Biochemist: What surface does this minibinder cover on its target, a DUF35 domain-containing protein from Kerstersia?

The target sequence is MPPRLRSGAGLALASGEGLGRLRLQVCQGCGQTQYPPRDVCVHCLDDALDWQDVPQGARLVASTTLHHSHFPYFQARLPWRIATVRLDCGPVAVIHLGDGCRGEPGERLSVTLRRDGGGMAVLFGQPEE

The starting binder is GNHNYADFSSFSAEQLRELAELIREQAFSVEEFKFIMEGIREDYKAAGKYEDVKDVFDEFLNQ

Structure prediction before any mutation:
Amino acid sequence: MPPRLRSGAGLALASGEGLGRLRLQVCQGCGQTQYPPRDVCVHCLDDALDWQDVPQGARLVASTTLHHSHFPYFQARLPWRIATVRLDCGPVAVIHLGDGCRGEPGERLSVTLRRDGGGMAVLFGQPEE
Amino acid sequence: GNHNYADFSSFSAEQLRELAELIREQAFSVEEFKFIMEGIREDYKAAGKYEDVKDVFDEFLNQ
């Protein structure tokens, strides 16, 4: 059973509207892209935030493979690869890595929203084509 | 290896705190946050470095 608690902005991301794309908040006041989603812009505090398709490119900063969990949902999906990446559109994001990624710093990735087999929405990295 | 940033267990305590805050802000649930942090903790234990950063994990995992 997937985890039950999600942030309000995370629930918006999980609605399925952005599946196969990268849609993030862009502030209409200052133009900056932000992640994670929030109710106001973290740079200028304006609440005029638009969800937009943004560039999917990213560079890997660091990664690890997770081998243990006390939660059955995650246990069923071990080992689980995650990374921190710098998105070309600006933010640093924590994402899940696809099997084709090497996990090396500087690796070029394409990041999109995906649903895992249990229905949880995740930001997912694949090798850039 | 030397500059291999793919290994989280090579981060200083300060860098690990920054990482923990990033994960806390971006996890979709408390369960996901704990899953990731517990996994990173195991990386530090396997590398023999856990005692150097134990306070960071205690702070973020409610110890």
């Amino acid at each position: 059973m997937p985890p039950r608690l999600r942030s309000g902005a995370g629930l918006a991301l999980a609605s399925g509207e952005g599946l196969g794309r990268l849609r993030l908040q862009v502030c209409q006041g200052c133009g900056q892209t932000q992640y994670p989603p929030r109710d106001v812009c973290v740079h200028c505090l304006d609440d005029a935030l638009d969800w937009q398709d943004v560039p999917q490119g990213a560079r890997l900063v660091a990664s690890t493979t997770l081998h243990h969990s006390h939660f059955p949902y995650f246990q069923a999906r071990l080992p689980w690869r995650i990374a921190t990446v710098r998105l070309d559109c600006g933010p640093v994001a924590v994402i899940h890595l696809g099997d084709g990624c090497r996990g090396e710093p500087g690796e070029r990735l394409s990041v999109t929203l995906r649903r895992d087999g249990g229905g949880m929405a995740v930001l997912f990295g694949q090798p850039e084509e | 290896g030397n500059h291999n940033y793919a290994d989280f267990s090579s981060f200083s305590a300060e860098q690990l705190r920054e990482l923990a805050e990033l994960i806390r802000e971006q996890a979709f649930s408390v369960e996901e946050f704990k899953f990731i942090m517990e996994g990173i903790r195991e990386d530090y234990k396997a590398a023999g470095k856990y005692e150097d950063v134990k306070d960071v994990f205690d702070e973020f995992l409610n110890q």

Structural biologist: It covers several strands and neighbouring loops rich in aromatic residues. All structures and binding changes here are computed predictions, not measurements.

Biochemist: Binder F8, in a loop, rests against target A62, S63, T64 and T84. Does F8S strengthen or weaken the complex?

Structural biologist: It is predicted to weaken it. No reliable pose emerges, but serine is probably too small to cover those strands.

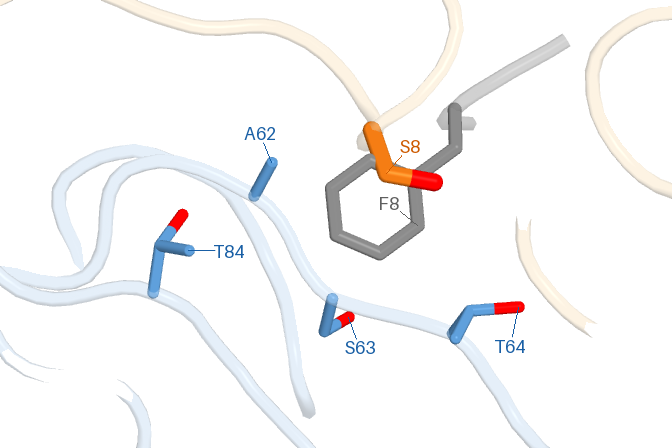
F8S, with the old side chain gray, the new one orange, and target A62, S63, T64 and T84 blue. These views use one predicted model apiece and draw its polar contacts as dashes; the description keeps to bonds found in a majority of the models.

Biochemist: E32, in binder helix 2, touches target F74 and hydrogen-bonds to H96. Does E32I bind better or worse than the start?

Structural biologist: Worse, by prediction. Its placement is uncertain, though isoleucine's inability to make that hydrogen bond may matter.

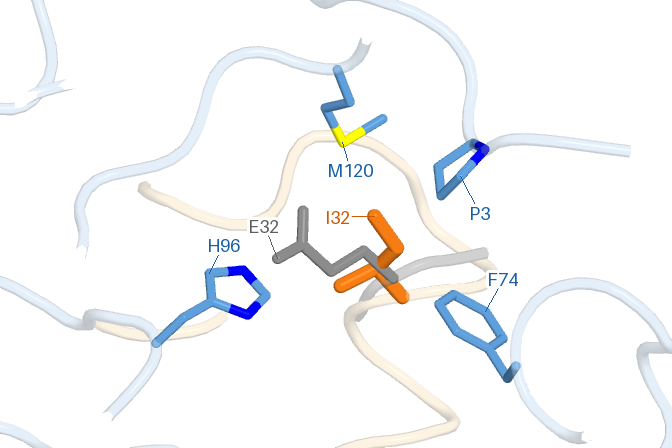
E32I with target F74 and H96.

Biochemist: G39, in the same helix, grazes target L66. Is G39Y harmful or helpful?

Structural biologist: Very harmful, as modelled. There is no dependable pose, but a ring may not fit where the helix approaches the target.

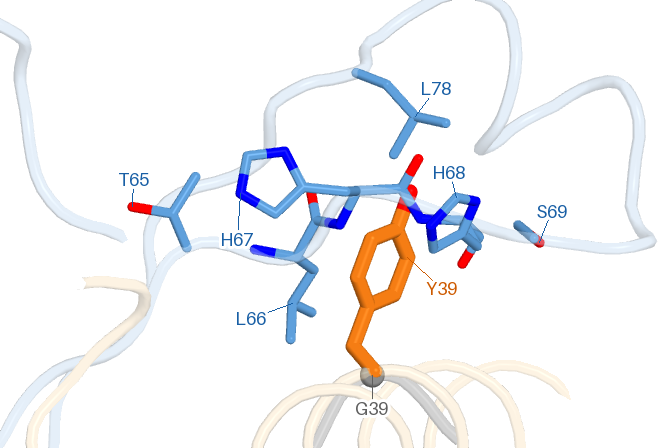
G39Y laid onto the earlier pose, with target L66, H67 and H68.

Biochemist: Nearby, binder F35 nestles among target L66, H68, S69, F74, L78 and W80. Which way, if any, does F35I move binding?

Structural biologist: Downward, in the prediction. Isoleucine loses H68, L78 and W80, and binder I36 leaves target L66. This pocket seems to need the ring's reach.

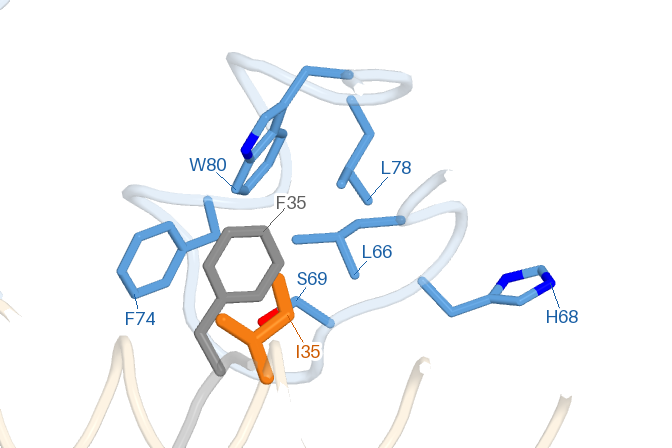
F35I with target L66, F74, L78 and W80.

Biochemist: Binder loop residue F28 touches target R6, L13 and A121, while Y44 in helix 2 has no steady partner. How do F28Y and Y44F alter recognition?

Structural biologist: Predicted recognition improves, making this mutant the current lead. Y28 meets target L5 and M120 and forms a backbone hydrogen bond with R6; F44 still lacks a partner. Either substitution could be responsible.

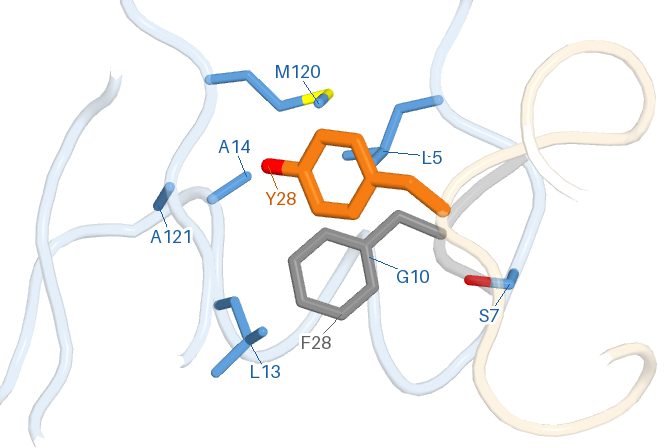
F28Y with target L5, L13 and M120.

Biochemist: Binder A6 bonds to target S63's backbone and touches P105, D7 skims A62 and S63, Y28 sits as described, and D43 in helix 2 bonds to T64. Do A6L, D7G, Y28M and D43N improve affinity?

Structural biologist: Yes, predicted affinity improves, and this becomes the current lead. N43 keeps target T64 and adds a hydrogen bond to T65's backbone, M28 touches L13, and L6 and G7 only brush S63. Binder E42 gains target H68. Asparagine can donate a hydrogen bond where aspartate cannot, which may help, but no substitution is isolated.

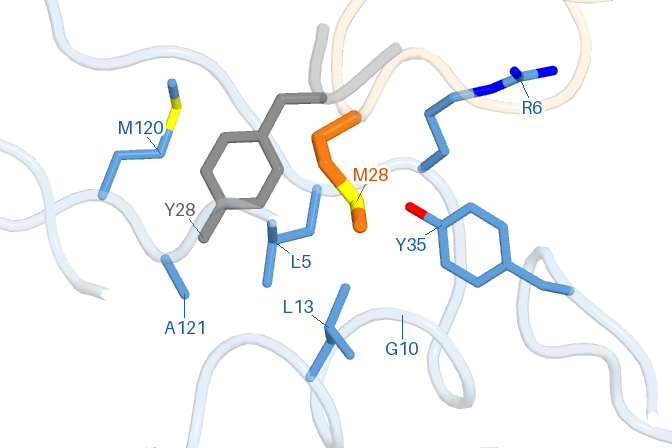
Y28M with target R6, L13 and M120.

Biochemist: Binder H3 has no steady partner, M28 meets target R6 and L13, F35 fills its pocket, and I36 touches L66. Do H3Y, M28K, F35E and I36F strengthen or weaken the complex?

Structural biologist: They greatly weaken the modelled complex. The binder sits differently: K28 pairs with target E104, F36 covers the strands around A62, and Y3 and E35 make only glancing contact. Burying glutamate in the hydrophobic pocket is probably costly.

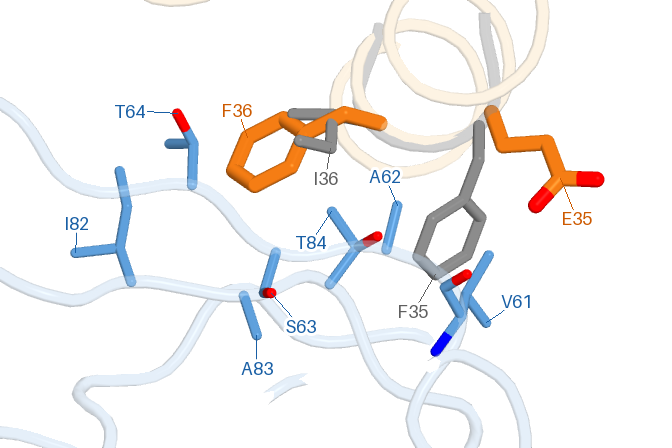
F35E and I36F, with the old binder laid onto the new pose, near target A62, I82 and T84.

Biochemist: Binder G7 only brushes target S63. Does the reversal G7D bind better or worse than the current lead?

Structural biologist: Better, by prediction, so it becomes the current lead. D7 lies against target T64 and hydrogen-bonds to it, while binder F8 gains target A83 and a backbone bond with S63. Replacing flexible glycine probably steadies the loop along the strand.

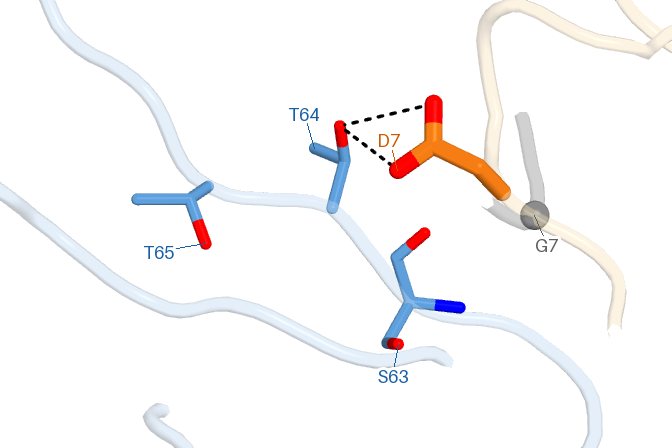
G7D with target S63, T64 and T65.

Biochemist: L22, in binder helix 1, contacts target V94, and M28 contacts L13. Are L22Q and M28Y harmful or helpful?

Structural biologist: Very harmful, as computed. Q22 moves to target V92 and Y28 spreads over G10, L13, M120 and V122, but binder F8 loses its recent gains. Tyrosine at 28 appears in an earlier lead, so suspicion falls tentatively on the polar glutamine.

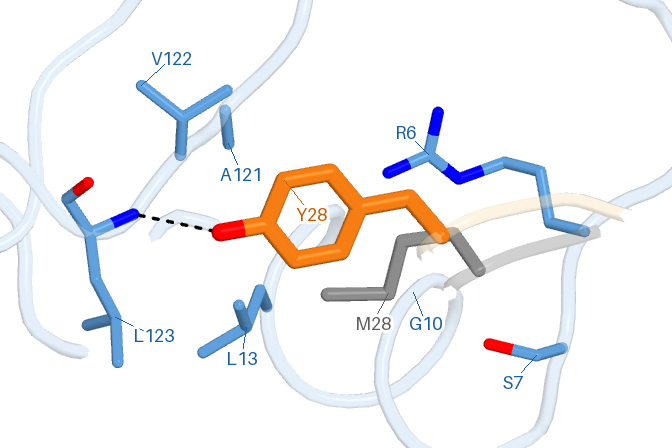
M28Y with target S7, G10, L13 and V122.

Biochemist: In the binder's opening loop, N2 has no steady partner and Y5 grazes target P105. Which way do N2S and Y5R move binding?

Structural biologist: Predicted binding stays about level, and the current lead stands. S2 skims target E104, and R5 approaches the similarly charged R81. These positions seem peripheral.

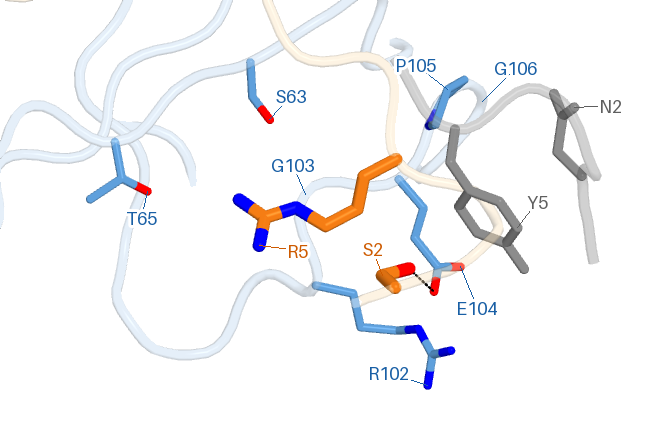
Y5R and N2S with target E104 and P105.

Biochemist: Binder L6 holds target A62 and S63, D7 holds T64, L22 touches V94, and M28 touches L13. How do L6S, D7A, L22T and M28F alter recognition?

Structural biologist: Modelled recognition worsens. In a shifted pose, S6 bonds to target S63, A7 meets A62 and P105, and F28 spreads around L13, but T22 scarcely reaches V94. Binder F8 also loses its backbone bond. A looser hold on the strands may outweigh the gains.

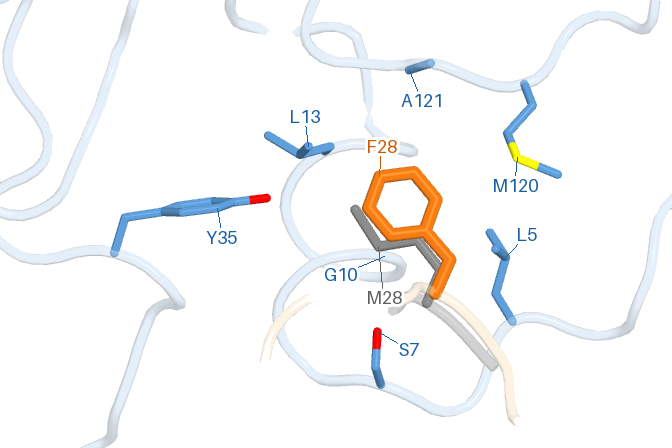
M28F with target G10, L13 and M120.

Biochemist: Binder loop residue S9 has no steady partner, and K34 in helix 2 leans on target F71. Do S9F and K34R improve affinity?

Structural biologist: No, expected affinity drops. F9 finds no partner and R34 keeps F71, so their own contacts don't explain it. Binder F8 loses target A83, T84 and the S63 backbone bond, suggesting a disturbed loop.

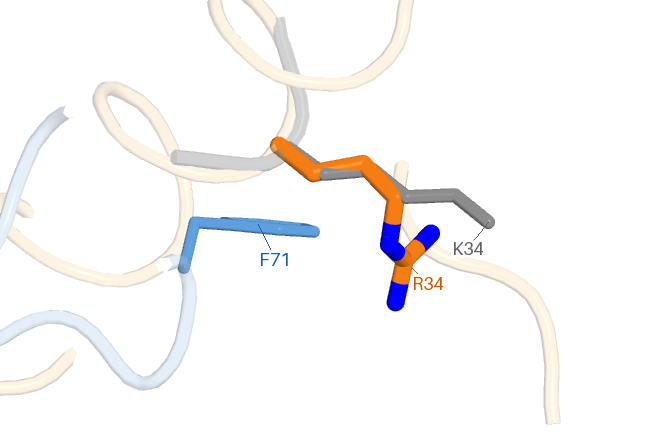
K34R with target F71.

Biochemist: Binder Y5 grazes target P105, and E25 in helix 1 now only skims P36 and R38. Do Y5H and E25Y strengthen or weaken the complex?

Structural biologist: They are predicted to weaken it sharply. H5 stays marginal and Y25 settles against P36 and R38, but binder Q26 and D7 lose hydrogen bonds to target V92 and T64, respectively. The ring may displace these polar anchors.

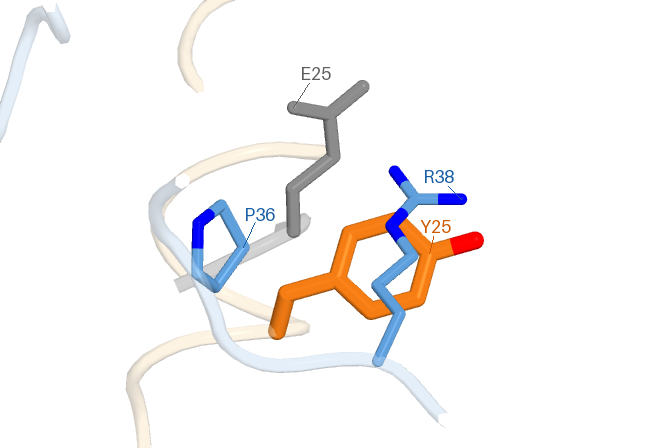
E25Y with target P36 and R38.

Biochemist: Binder D7 holds target T64, M28 touches L13, F35 fills its pocket, and E42 in helix 2 meets H68. With D7Q, M28V, F35M and E42Q, is binding better or worse?

Structural biologist: Far worse, by prediction. V28 meets target M120 and Q42 keeps H68, but Q7 loses the T64 bond and M35 loses S69, F71 and L78. Those losses plausibly matter most, given the single substitutions at 7 and 35.

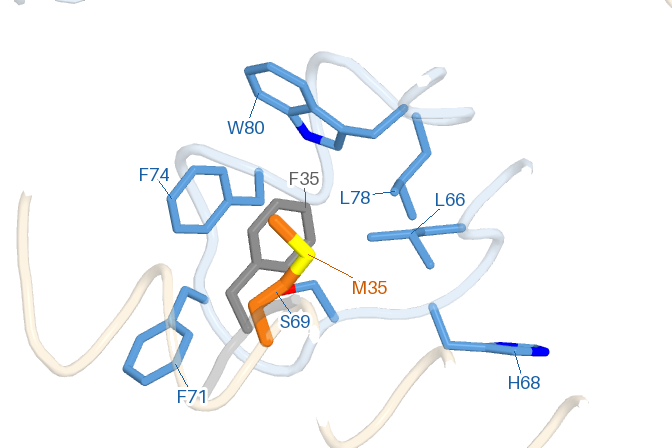
F35M with target L66, F74, L78 and W80.

Biochemist: Binder F8 covers the strands around target T84, L22 touches V94, I36 touches L66, and N43 bonds to T64 and T65. Are F8Y, L22A, I36F and N43D harmful or helpful?

Structural biologist: Harmful, as modelled. Y8 hydrogen-bonds to target T84 and F36 adds I82, V94 and H96, but A22 loses contact, D43 loses T65, and binder D7 releases T64. The additions apparently cannot compensate, though no single substitution can be blamed.

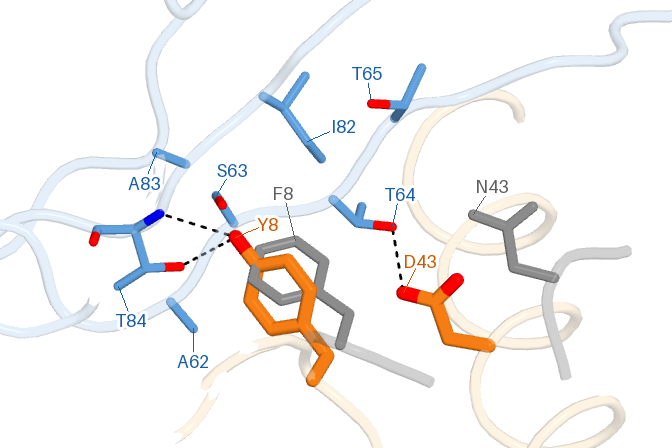
F8Y and N43D with target T64, T65 and T84.

Biochemist: Binder N43 bonds to target T64 and the backbone of T65. Which way does N43E alone move binding?

Structural biologist: Steeply downward, in the prediction. Like aspartate, glutamate keeps T64 but misses T65. Binder D7 and F8 lose their strand hydrogen bonds too, despite gains around binder M28. A longer, charged side chain lacking a donor probably disrupts this network.

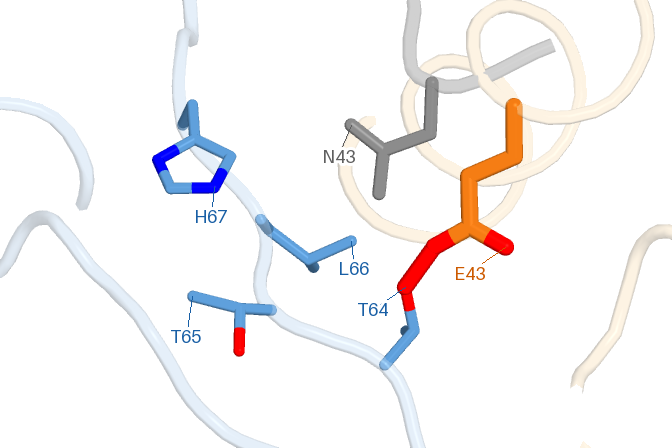
N43E with target T64 and T65.

Biochemist: Binder M28 rests on target L13. How does M28D alter recognition?

Structural biologist: Predicted recognition is essentially unchanged, so the current lead stays. D28 forms a salt bridge with target R6 and touches M120, while binder E38 loses its bond to target H70. The changes may roughly cancel.

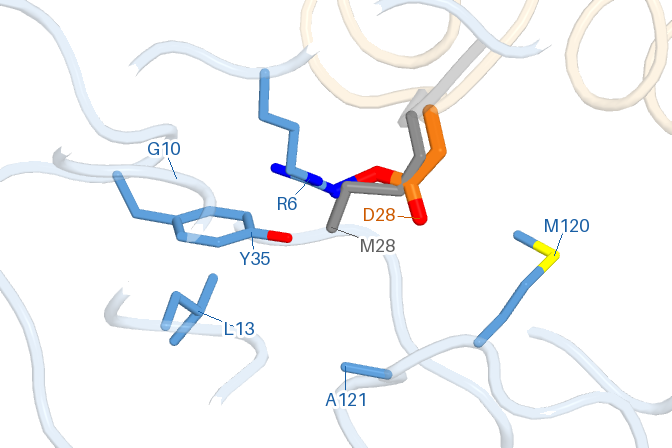
M28D with target R6, L13 and M120.

Biochemist: Which design comes out best?

Structural biologist: The one carrying A6L, F28M, D43N and Y44F, with D7 restored. It is predicted to bind far better than the start, with a confidently modelled interface.

Its sequence is GNHNYLDFSSFSAEQLRELAELIREQAMSVEEFKFIMEGIRENFKAAGKYEDVKDVFDEFLNQ

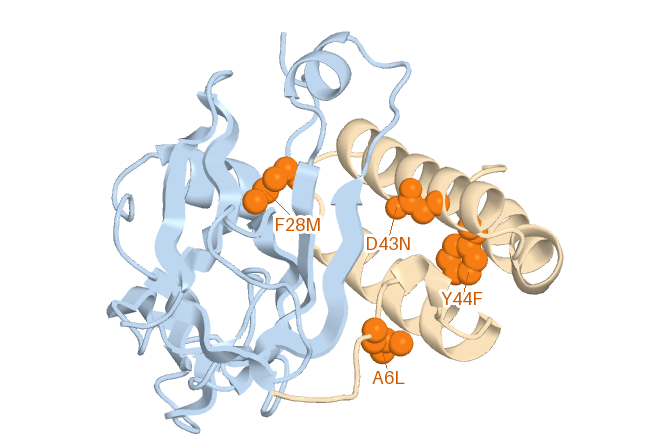
The final complex, with the target pale blue, the binder pale orange, and side chains that differ from the start as orange spheres.

Biochemist: So what does this target want from a binder?

Structural biologist: The predictions favor phenylalanine at binder position 8, over the target strands, and at 35, in the pocket lined by target L66, F74, L78 and W80. They favor aspartate at 7 and asparagine at 43, hydrogen-bonding around target T64 and T65. Binder E32 is preferred to isoleucine; less directly, the results support hydrophobic L22 against target V94 and binder Q26's amide against the backbone of target V92 and V94. Binder position 28 is more permissive, accepting methionine or aspartate.

They argue against shrinking either aromatic anchor, or placing tyrosine at 39 or glutamate at 43. Extra contacts elsewhere are a poor trade when the hydrogen bonds along the target strands are lost.